Our target was a ketopantoate reductase family protein from Paenibacillus, possibly just one domain of it. The site centred on an exposed strand, with helices and loops on either side and a stretch near the end of the chain rich in hydrophobic residues. Every structure and outcome here was computed, not measured: binding was assessed from how each complex was predicted to fit together.

The target sequence was: MRILVFGAGVLGSYLAHVLVRGGNDVTILARGKRAEQLNKDGLVIRHYFQRKITVDEVKVIHALQSDDLYDLVFVVMKYNDFPAVLPILAENRSRNMVLVGNNADPHGMRNLLKEMSAVEKSVVFGFQLNGGIREESGRIICIRGGGQMILGSLDGEIPFKPVLENAFKHVKYKSAYHEGMDAWLKSISSLLWL

The starting design, an 88-residue minibinder, was: GISVEELIKIIEEIMDKHDELNEKFEKEGGQLYMQIVFEKDSETGDYEVSVAIPSDKEVSEEVKEFIEYLKEKFKEYGIKVMISVFTS

Computed backbone of the complex, before any changes:
């Protein structure tokens, strides 16, 4: 499948690695030094506990165009960053959106994206069970890989569930629907500064 | 600043603590999910830690203790962090 990973941080990089290993045609949206690094070196991840480095070939884009088309779009970013990308996602004609990350207002994000889009969007939410570090150089160290993505929907059953299942069909990485995820998509997010 | 090796040790300690707590949740048919990522925001320089709590409308006392553990751990290393908590 043609899959976009919108975000090239620790979590987006690991998700892209999994999706490439699943046999998908993976594109990463990245900018600046990270994009240069991906183009020059490929998708390099140091798997700390496995004492292994992987290199995957990925396509890199700097911007999502309105006429770009993907079977799945994983938006992997912090809650505070979602509002800035909603207009970009809404102008793009891809239909199946997975909003990955902490989200204090999933109803608002889903509603705005659906309302702003000329093409009808199907929206689910995800949370990756992974850990890692991005070095000063921009390189990725995965500390707890293998994990899974917990999925939830505000619209009942996941509308593109077979597409999601196919994306992960050949890998040990799990994408699982959890009843509890739907409940805490309405959750109160607490921001604590130390 | 803090070295990559030190950040890895911090992650390992937190993950061990989380694993201990999650065993209690698993005995009750639940799960305490955690994601921990050290990635500096280019504008703020802050790290983010997210904790998701999948099974309850309230934050349990064990989870409150874990959040306090996280605060003290990051304070010990002088790391400014955002902790996000999701509750059902």
């Amino acid at each position: 499948m043609r899959i976009l990973v919108f975000g090239a941080g620790v979590l987006g990089s690991y998700l892209a690695h999994v999706l490439v290993r699943g046999g998908n045609d993976v594109t990463i949206l990245a900018r600046g030094k990270r994009a240069e690094q991906l183009n020059k070196d490929g998708l390099v991840i140091r798997h700390y506990f496995q004492r292994k480095i992987t290199v995957d070939e990925v396509k890199v884009i700097h911007a999502l165009q309105s006429d770009d088309l993907y079977d799945l779009v994983f938006v992997v970013m912090k809650y505070n960053d979602f509002p800035a990308v909603l207009p970009i996602l809404a102008e793009n004609r891809s239909r199946n959106m997975v909003l990955v990350g902490n989200n204090a207002d999933p109803h608002g994000m889903r509603n705005l994206l659906k309302e702003m889009s000329a093409v009808e969007k199907s929206v689910v939410f995800g949370f990756q069970l992974n850990g890692g570090i991005r070095e000063e150089s921009g390189r990725i160290i995965c500390i707890r890989g293998g994990g899974q993505m917990i999925l939830g929907s505000l619209d009942g059953e996941i509308p593109f569930k077979p597409v999601l299942e196919n994306a992960f069909k050949h890998v040990k990485y799990k994408s699982a629907y959890h009843e509890g995820m739907d409940a805490w998509l309405k959750s109160i997010s607490s921001l604590l500064w130390l | 600043g803090i070295s990559v090796e030190e950040l890895i040790k911090i992650i390992e300690e937190i993950m061990d603590k989380h694993d201990e707590l999650n065993e209690k949740f698993e005995k009750e048919g639940g799960q305490l999910y955690m994601q921990i990522v050290f990635e500096k925001d280019s504008e703020t320089g802050d790290y983010e830690v997210s904790v998701a709590i999948p099974s309850d409308k309230e934050v349990s006392e064990e989870v409150k203790e874990f959040i306090e553990y996280l605060k003290e751990k990051f304070k010990e290393y002088g790391i400014k962090v955002m902790i996000s908590v999701f509750t059902s």

In the starting model, the binder's first strand paired with the target's through backbone hydrogen bonds, from Ile36 and Phe38 to target Gly132 and Arg134. Its first helix laid Leu7 and Ile11 against target Ile133, while binder Asp19 formed a salt bridge with target Arg144. Its second and third strands reached target Phe127, Trp184 and Trp193. This design was the first baseline, meaning the best so far, on which each variant was built and against which it was compared.

The first variant was A52I/V81Y, and computed binding went down. On the binder's second strand, Ala52 had touched target Phe127, and the larger isoleucine reached Ile188 as well. On the third strand, Val81 had only grazed target residues 192 to 194, and tyrosine settled against Leu194. Elsewhere, binder Glu39 and Ser84 lost their hydrogen bonds to target Val10 and Asn102, which may have outweighed the added packing.

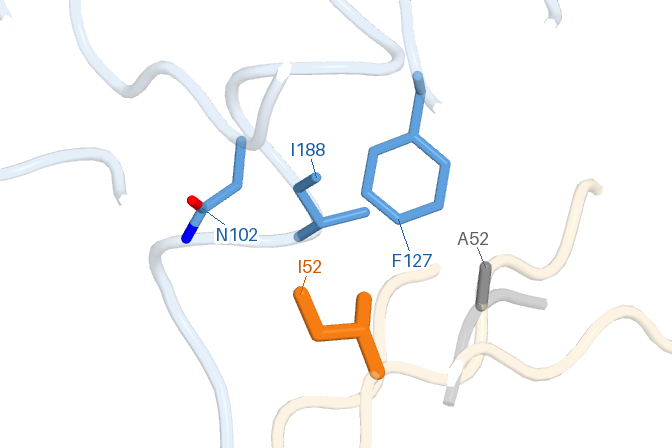
A52I near target Asn102, Phe127 and Ile188, with the old binder laid onto the new pose; in close-ups the old side chain is gray, the new one orange and target residues blue. The close-ups each come from a single predicted structure, whose polar contacts are dashed; the text counts only contacts that most of the models share.

Q31E/A52I lowered computed binding too. Binder position 31, in a loop, made no lasting contact as either residue. Ile52 now lay against target Asn102 as well as Phe127, and binder Ser84 again lost its hydrogen bond to Asn102. Perhaps the branched side chain disturbed that polar contact in this setting.

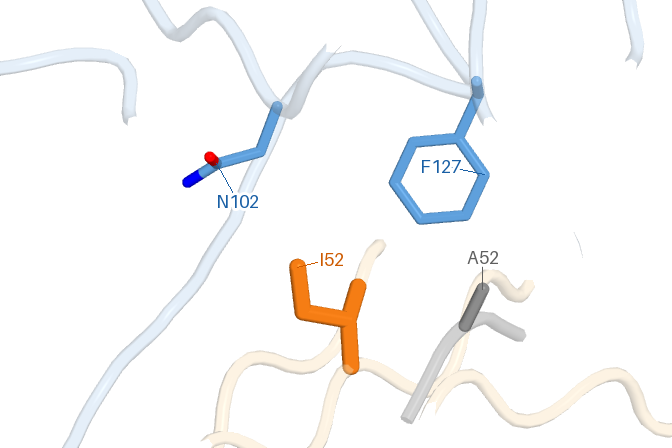
A52I with target Asn102 and Phe127, the old binder superimposed on the new pose.

With P54L/T87I/S88Q, computed binding fell. Leucine at binder position 54, on the second strand, kept proline's contact with target Trp184 and added Phe127. At the binder's tail, position 87 stayed on the fringe of the interface, and Gln88 met target Trp184 where serine had met Ala183. These contacts do not explain the drop, and the starting design remained the baseline.

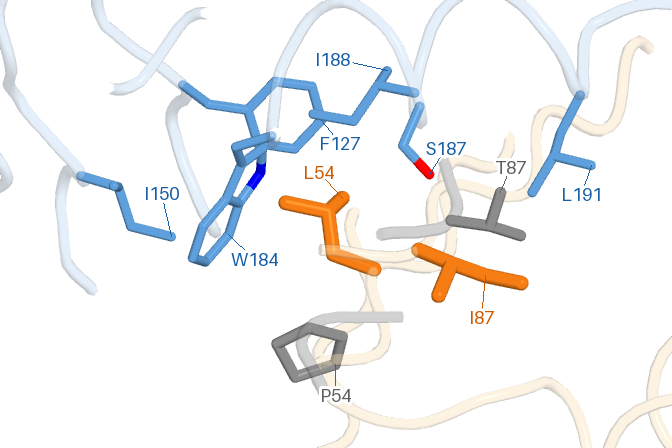
P54L and T87I among target Phe127, Trp184, Ser187 and Ile188, with the old binder overlaid on the new pose.

Next came K40Y/V63L, for which computed binding went up. Lys40, on the binder's first strand, had formed a salt bridge with target Glu136. Tyrosine gave that up, lay against Glu135 and Glu136, and made a backbone hydrogen bond with target Arg134. An exposed salt bridge is often worth little, so a broad ring and fuller strand pairing were plausibly the better bargain. Position 63, in the second helix, stayed away from the target, though its contribution was not tested separately. Both mutations entered the baseline.

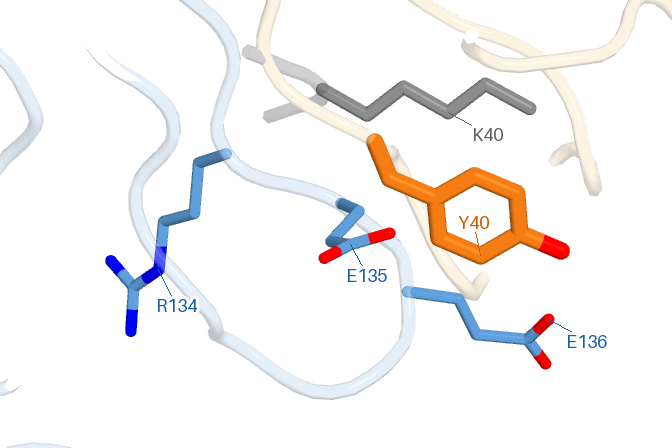
K40Y beside target Arg134, Glu135 and Glu136, with the old binder laid onto the new pose.

Q35N/S88G left computed binding about the same. Shortening binder Gln35, on the first strand, to asparagine cost the contact with target Leu11 but preserved the hydrogen bond to the backbone of Gln128. Glycine at the binder's tip removed only a glancing contact. The variant was set aside.

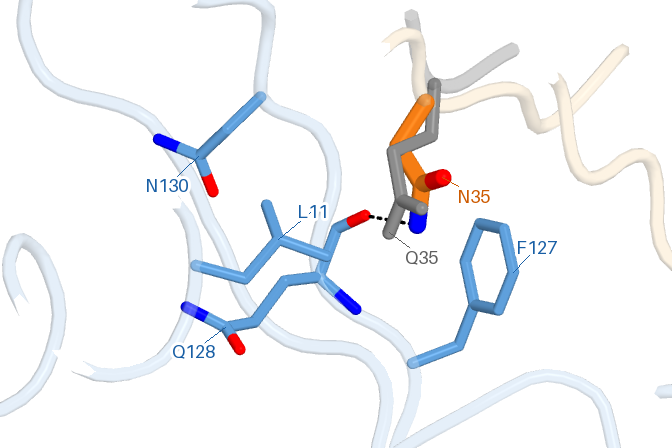
Q35N with target Leu11, Phe127, Gln128 and Asn130.

For A52I/P54L/K71Q, computed binding rose. Binder Ile52 added target Asn102 to its contact with Phe127, and Leu54 covered Phe127 and Trp184, as proline did in this baseline. Nearby, binder Phe86 gained target Phe127 and Leu185. Position 71, in the second helix, had no consistent partner before or after. A52I and P54L had each appeared in variants that fared worse, so they may have needed each other, or the revised baseline, to fill this aromatic patch well. All three mutations were carried forward.

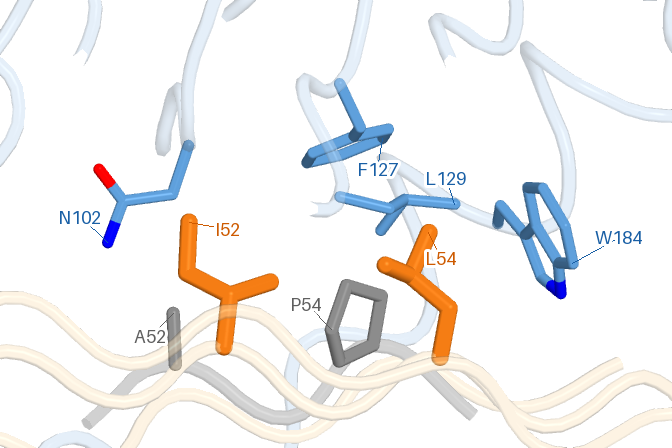
P54L and A52I against target Asn102, Phe127, Leu129 and Trp184.

L7K/V49I/F86L brought no clear change in computed binding. Lys7 in the binder's first helix still touched target Ile133, presumably through its aliphatic stem, and position 49 stayed out of the interface. On the binder's third strand, Phe86 had reached target Asn102, Phe127, Trp184, Leu185 and Ile188, whereas leucine kept only Asn102. The contacts do not reveal why that loss mattered so little. None of these mutations was kept.

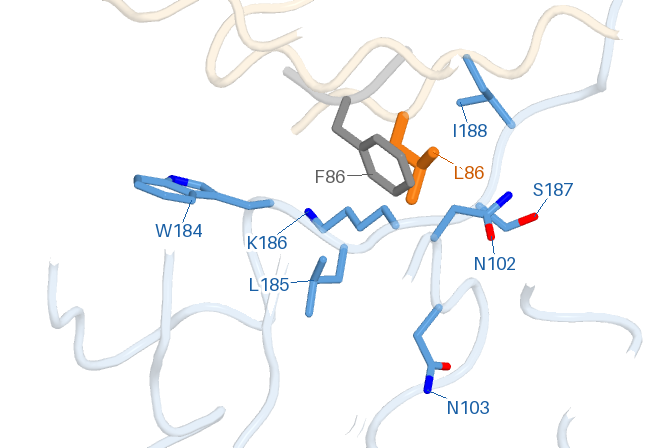
F86L near target Asn102, Trp184, Leu185 and Ile188.

Then came V37L/E48W/I83Y, and computed binding went down sharply. Leu37 on the binder's first strand added target Gly131 to valine's contacts with Val10 and Leu11. On the second strand, tryptophan replaced binder Glu48's salt bridge to target Lys78 with simple packing. On the third, Tyr83 leaned on target Trp193, where isoleucine had just brushed Ser190 and Leu191. Binder Phe86 also lost target Phe127 and Leu185. Crowding from three larger side chains, the lost charge pair, or both could have been responsible.

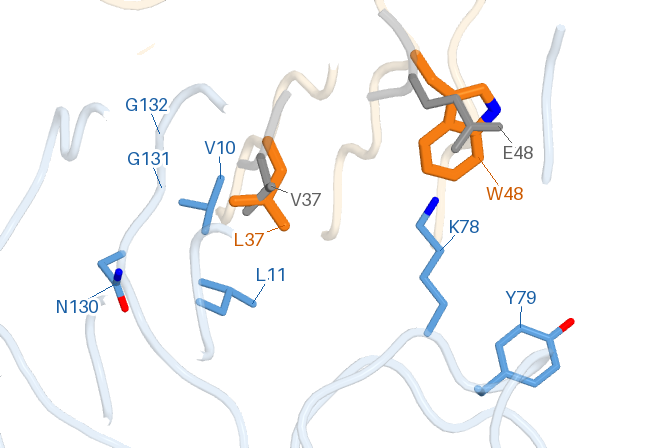
V37L and E48W with target Val10, Leu11, Lys78 and Gly131.

Computed binding held steady with I11V/Y40F. The smaller valine in the binder's first helix kept target Ile143 but lost Ile133. Binder Phe40 reproduced tyrosine's contacts with target Arg134, Glu135 and Glu136, suggesting that the hydroxyl was dispensable. The baseline stayed as it was.

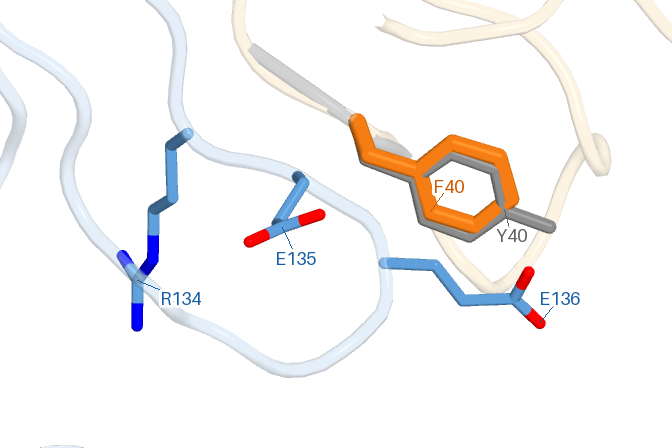
Y40F alongside target Arg134, Glu135 and Glu136.

M15F/V81Y sent computed binding up. In the binder's first helix, phenylalanine kept methionine's contact with target Arg144 and exchanged Ile143 for Gly131, whose lack of a side chain can leave room for a ring. Binder Val81 had by now acquired a backbone hydrogen bond to target Trp193; tyrosine retained it and spread over Leu191, Leu192 and Trp193. Binder Glu39 also gained a salt bridge with target Lys78. V81Y had been part of a drop earlier, so any benefit probably depended on this strand already being paired, and M15F may have supplied some or all of the gain. Both joined the baseline.

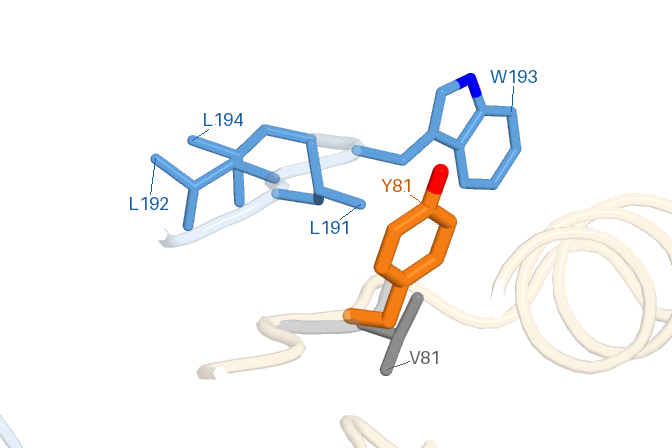
V81Y against target Leu191, Leu192, Trp193 and Leu194.

Y33L/I36L/F86Y made no real difference to computed binding. On the binder's first strand, Leu33 kept target Leu129, Gln148 and Ile150 but no longer reached Trp184. Leu36 preserved the backbone bonds to target Asn130 and Gly132, which require no particular side chain. Binder Tyr86 kept phenylalanine's packing and added a hydrogen bond to target Asn102. The variant was not adopted.

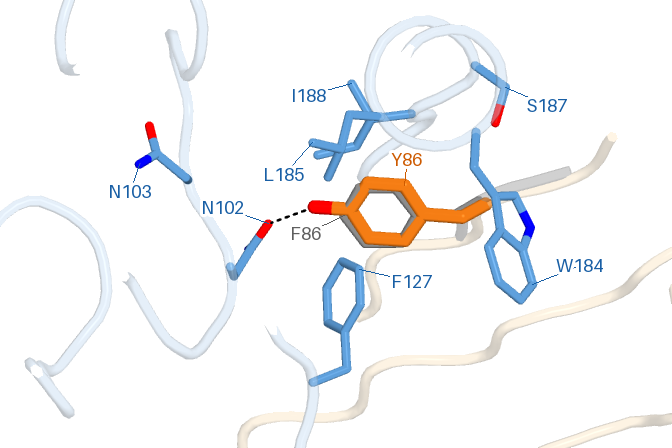
F86Y among target Asn102, Phe127, Trp184, Leu185 and Ile188.

With Q31E/S42D/S88Q, computed binding was again essentially unchanged. Binder position 31 remained without a partner, and Gln88 only skimmed the target around Trp184. Asp42, in a binder loop, made a salt bridge to target Lys33 where serine had made no regular contact. Water probably competed well for such a peripheral pair, and the baseline stood.

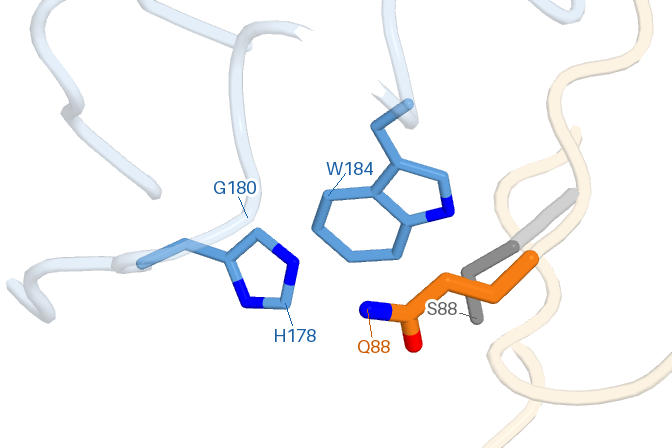
S88Q near target His178, Gly180 and Trp184.

Q35N/F86Y also left computed binding level. Binder Asn35 held the hydrogen bond to the backbone of target Gln128, while its packing moved from Leu11 and Gln128 to Leu129 and Asn130. Binder Tyr86 once more bonded to target Asn102, perhaps only repaying the cost of taking its hydroxyl out of water. Neither mutation was retained.

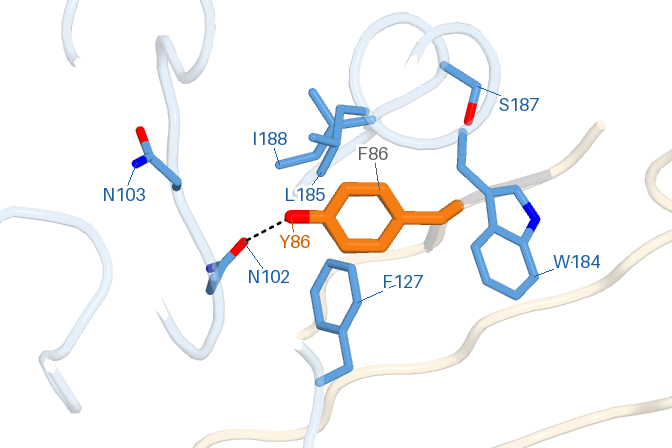
F86Y with target Asn102, Phe127, Trp184, Leu185 and Ile188.

For Q31E/Q35N, computed binding barely moved. Binder Glu31 still found no partner, and Asn35 made the same shift toward target Leu129 and Asn130 while keeping its bond to Gln128. Either amide seemed to serve at this position, so the baseline was left alone.

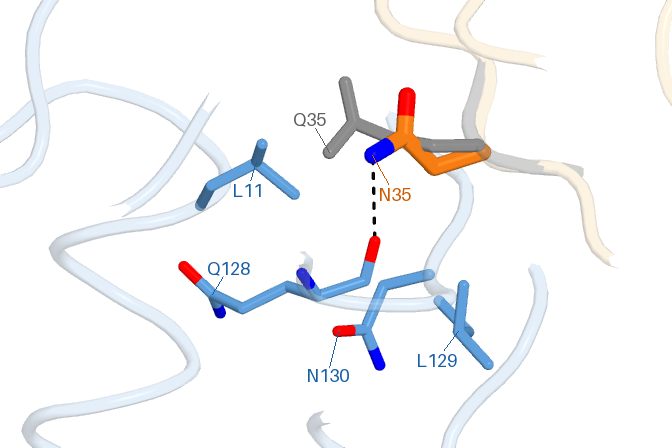
Q35N beside target Leu11, Gln128, Leu129 and Asn130.

M82F/I83V gave about the same computed binding as the baseline. On the binder's third strand, Phe82 added target Ser190 to methionine's contacts with Tyr79 and Leu192. Val83 kept isoleucine's backbone hydrogen bond to target Leu191. With the pairing intact, these side-chain differences apparently counted for little, and they were not kept.

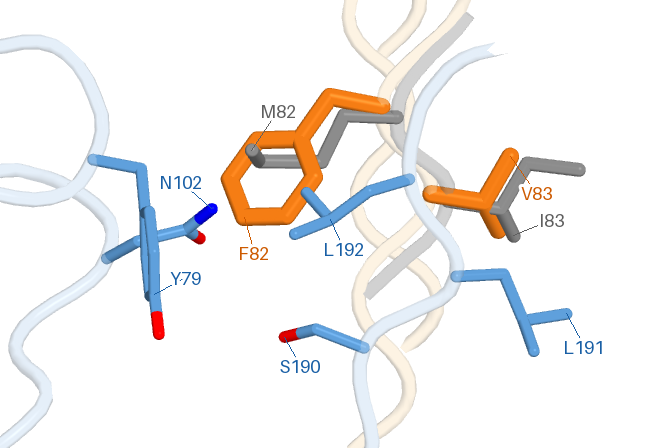
M82F and I83V with target Tyr79, Ser190, Leu191 and Leu192.

The best design overall was therefore the one carrying M15F/K40Y/A52I/P54L/V63L/K71Q/V81Y. Its computed binding was far above that of the start, and its interface was predicted with confidence.

Its sequence was: GISVEELIKIIEEIFDKHDELNEKFEKEGGQLYMQIVFEYDSETGDYEVSVIILSDKEVSEELKEFIEYLQEKFKEYGIKYMISVFTS

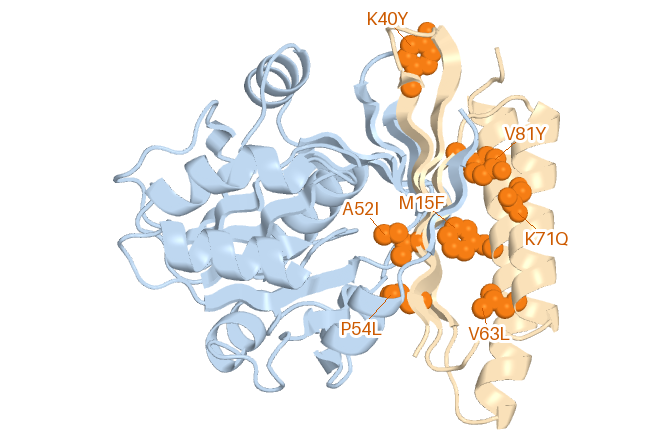
The whole final complex, with the target pale blue, the binder pale orange and side chains that differ from the start as orange spheres.

So what did this target want from a binder? The predictions favored backbone pairing along two stretches: binder positions 36, 38 and 40 with target residues 130 to 134, and binder positions 81, 83, 85 and 87 with target residues 187 to 193. Around that frame, they favored tyrosine or phenylalanine at binder position 40, and rings at 15 and 81 as a pair. Isoleucine at 52 with leucine at 54 suited the patch around target Phe127 and Trp184, where either ring at binder position 86 also fitted and leucine was tolerated. The best model further kept an amide at binder position 35, nonpolar helix side chains over target Ile133 and Ile143, and acids facing target Arg144 and Lys78.

The predictions gave no reward for changes at the fringe or for an extra polar contact by itself. They argued most strongly against enlarging binder positions 37, 48 and 83 together while removing the acid at 48. They also cautioned against judging bulk at 52, 54 or 81 out of context, since the same mutations accompanied losses on the starting design and gains on later baselines.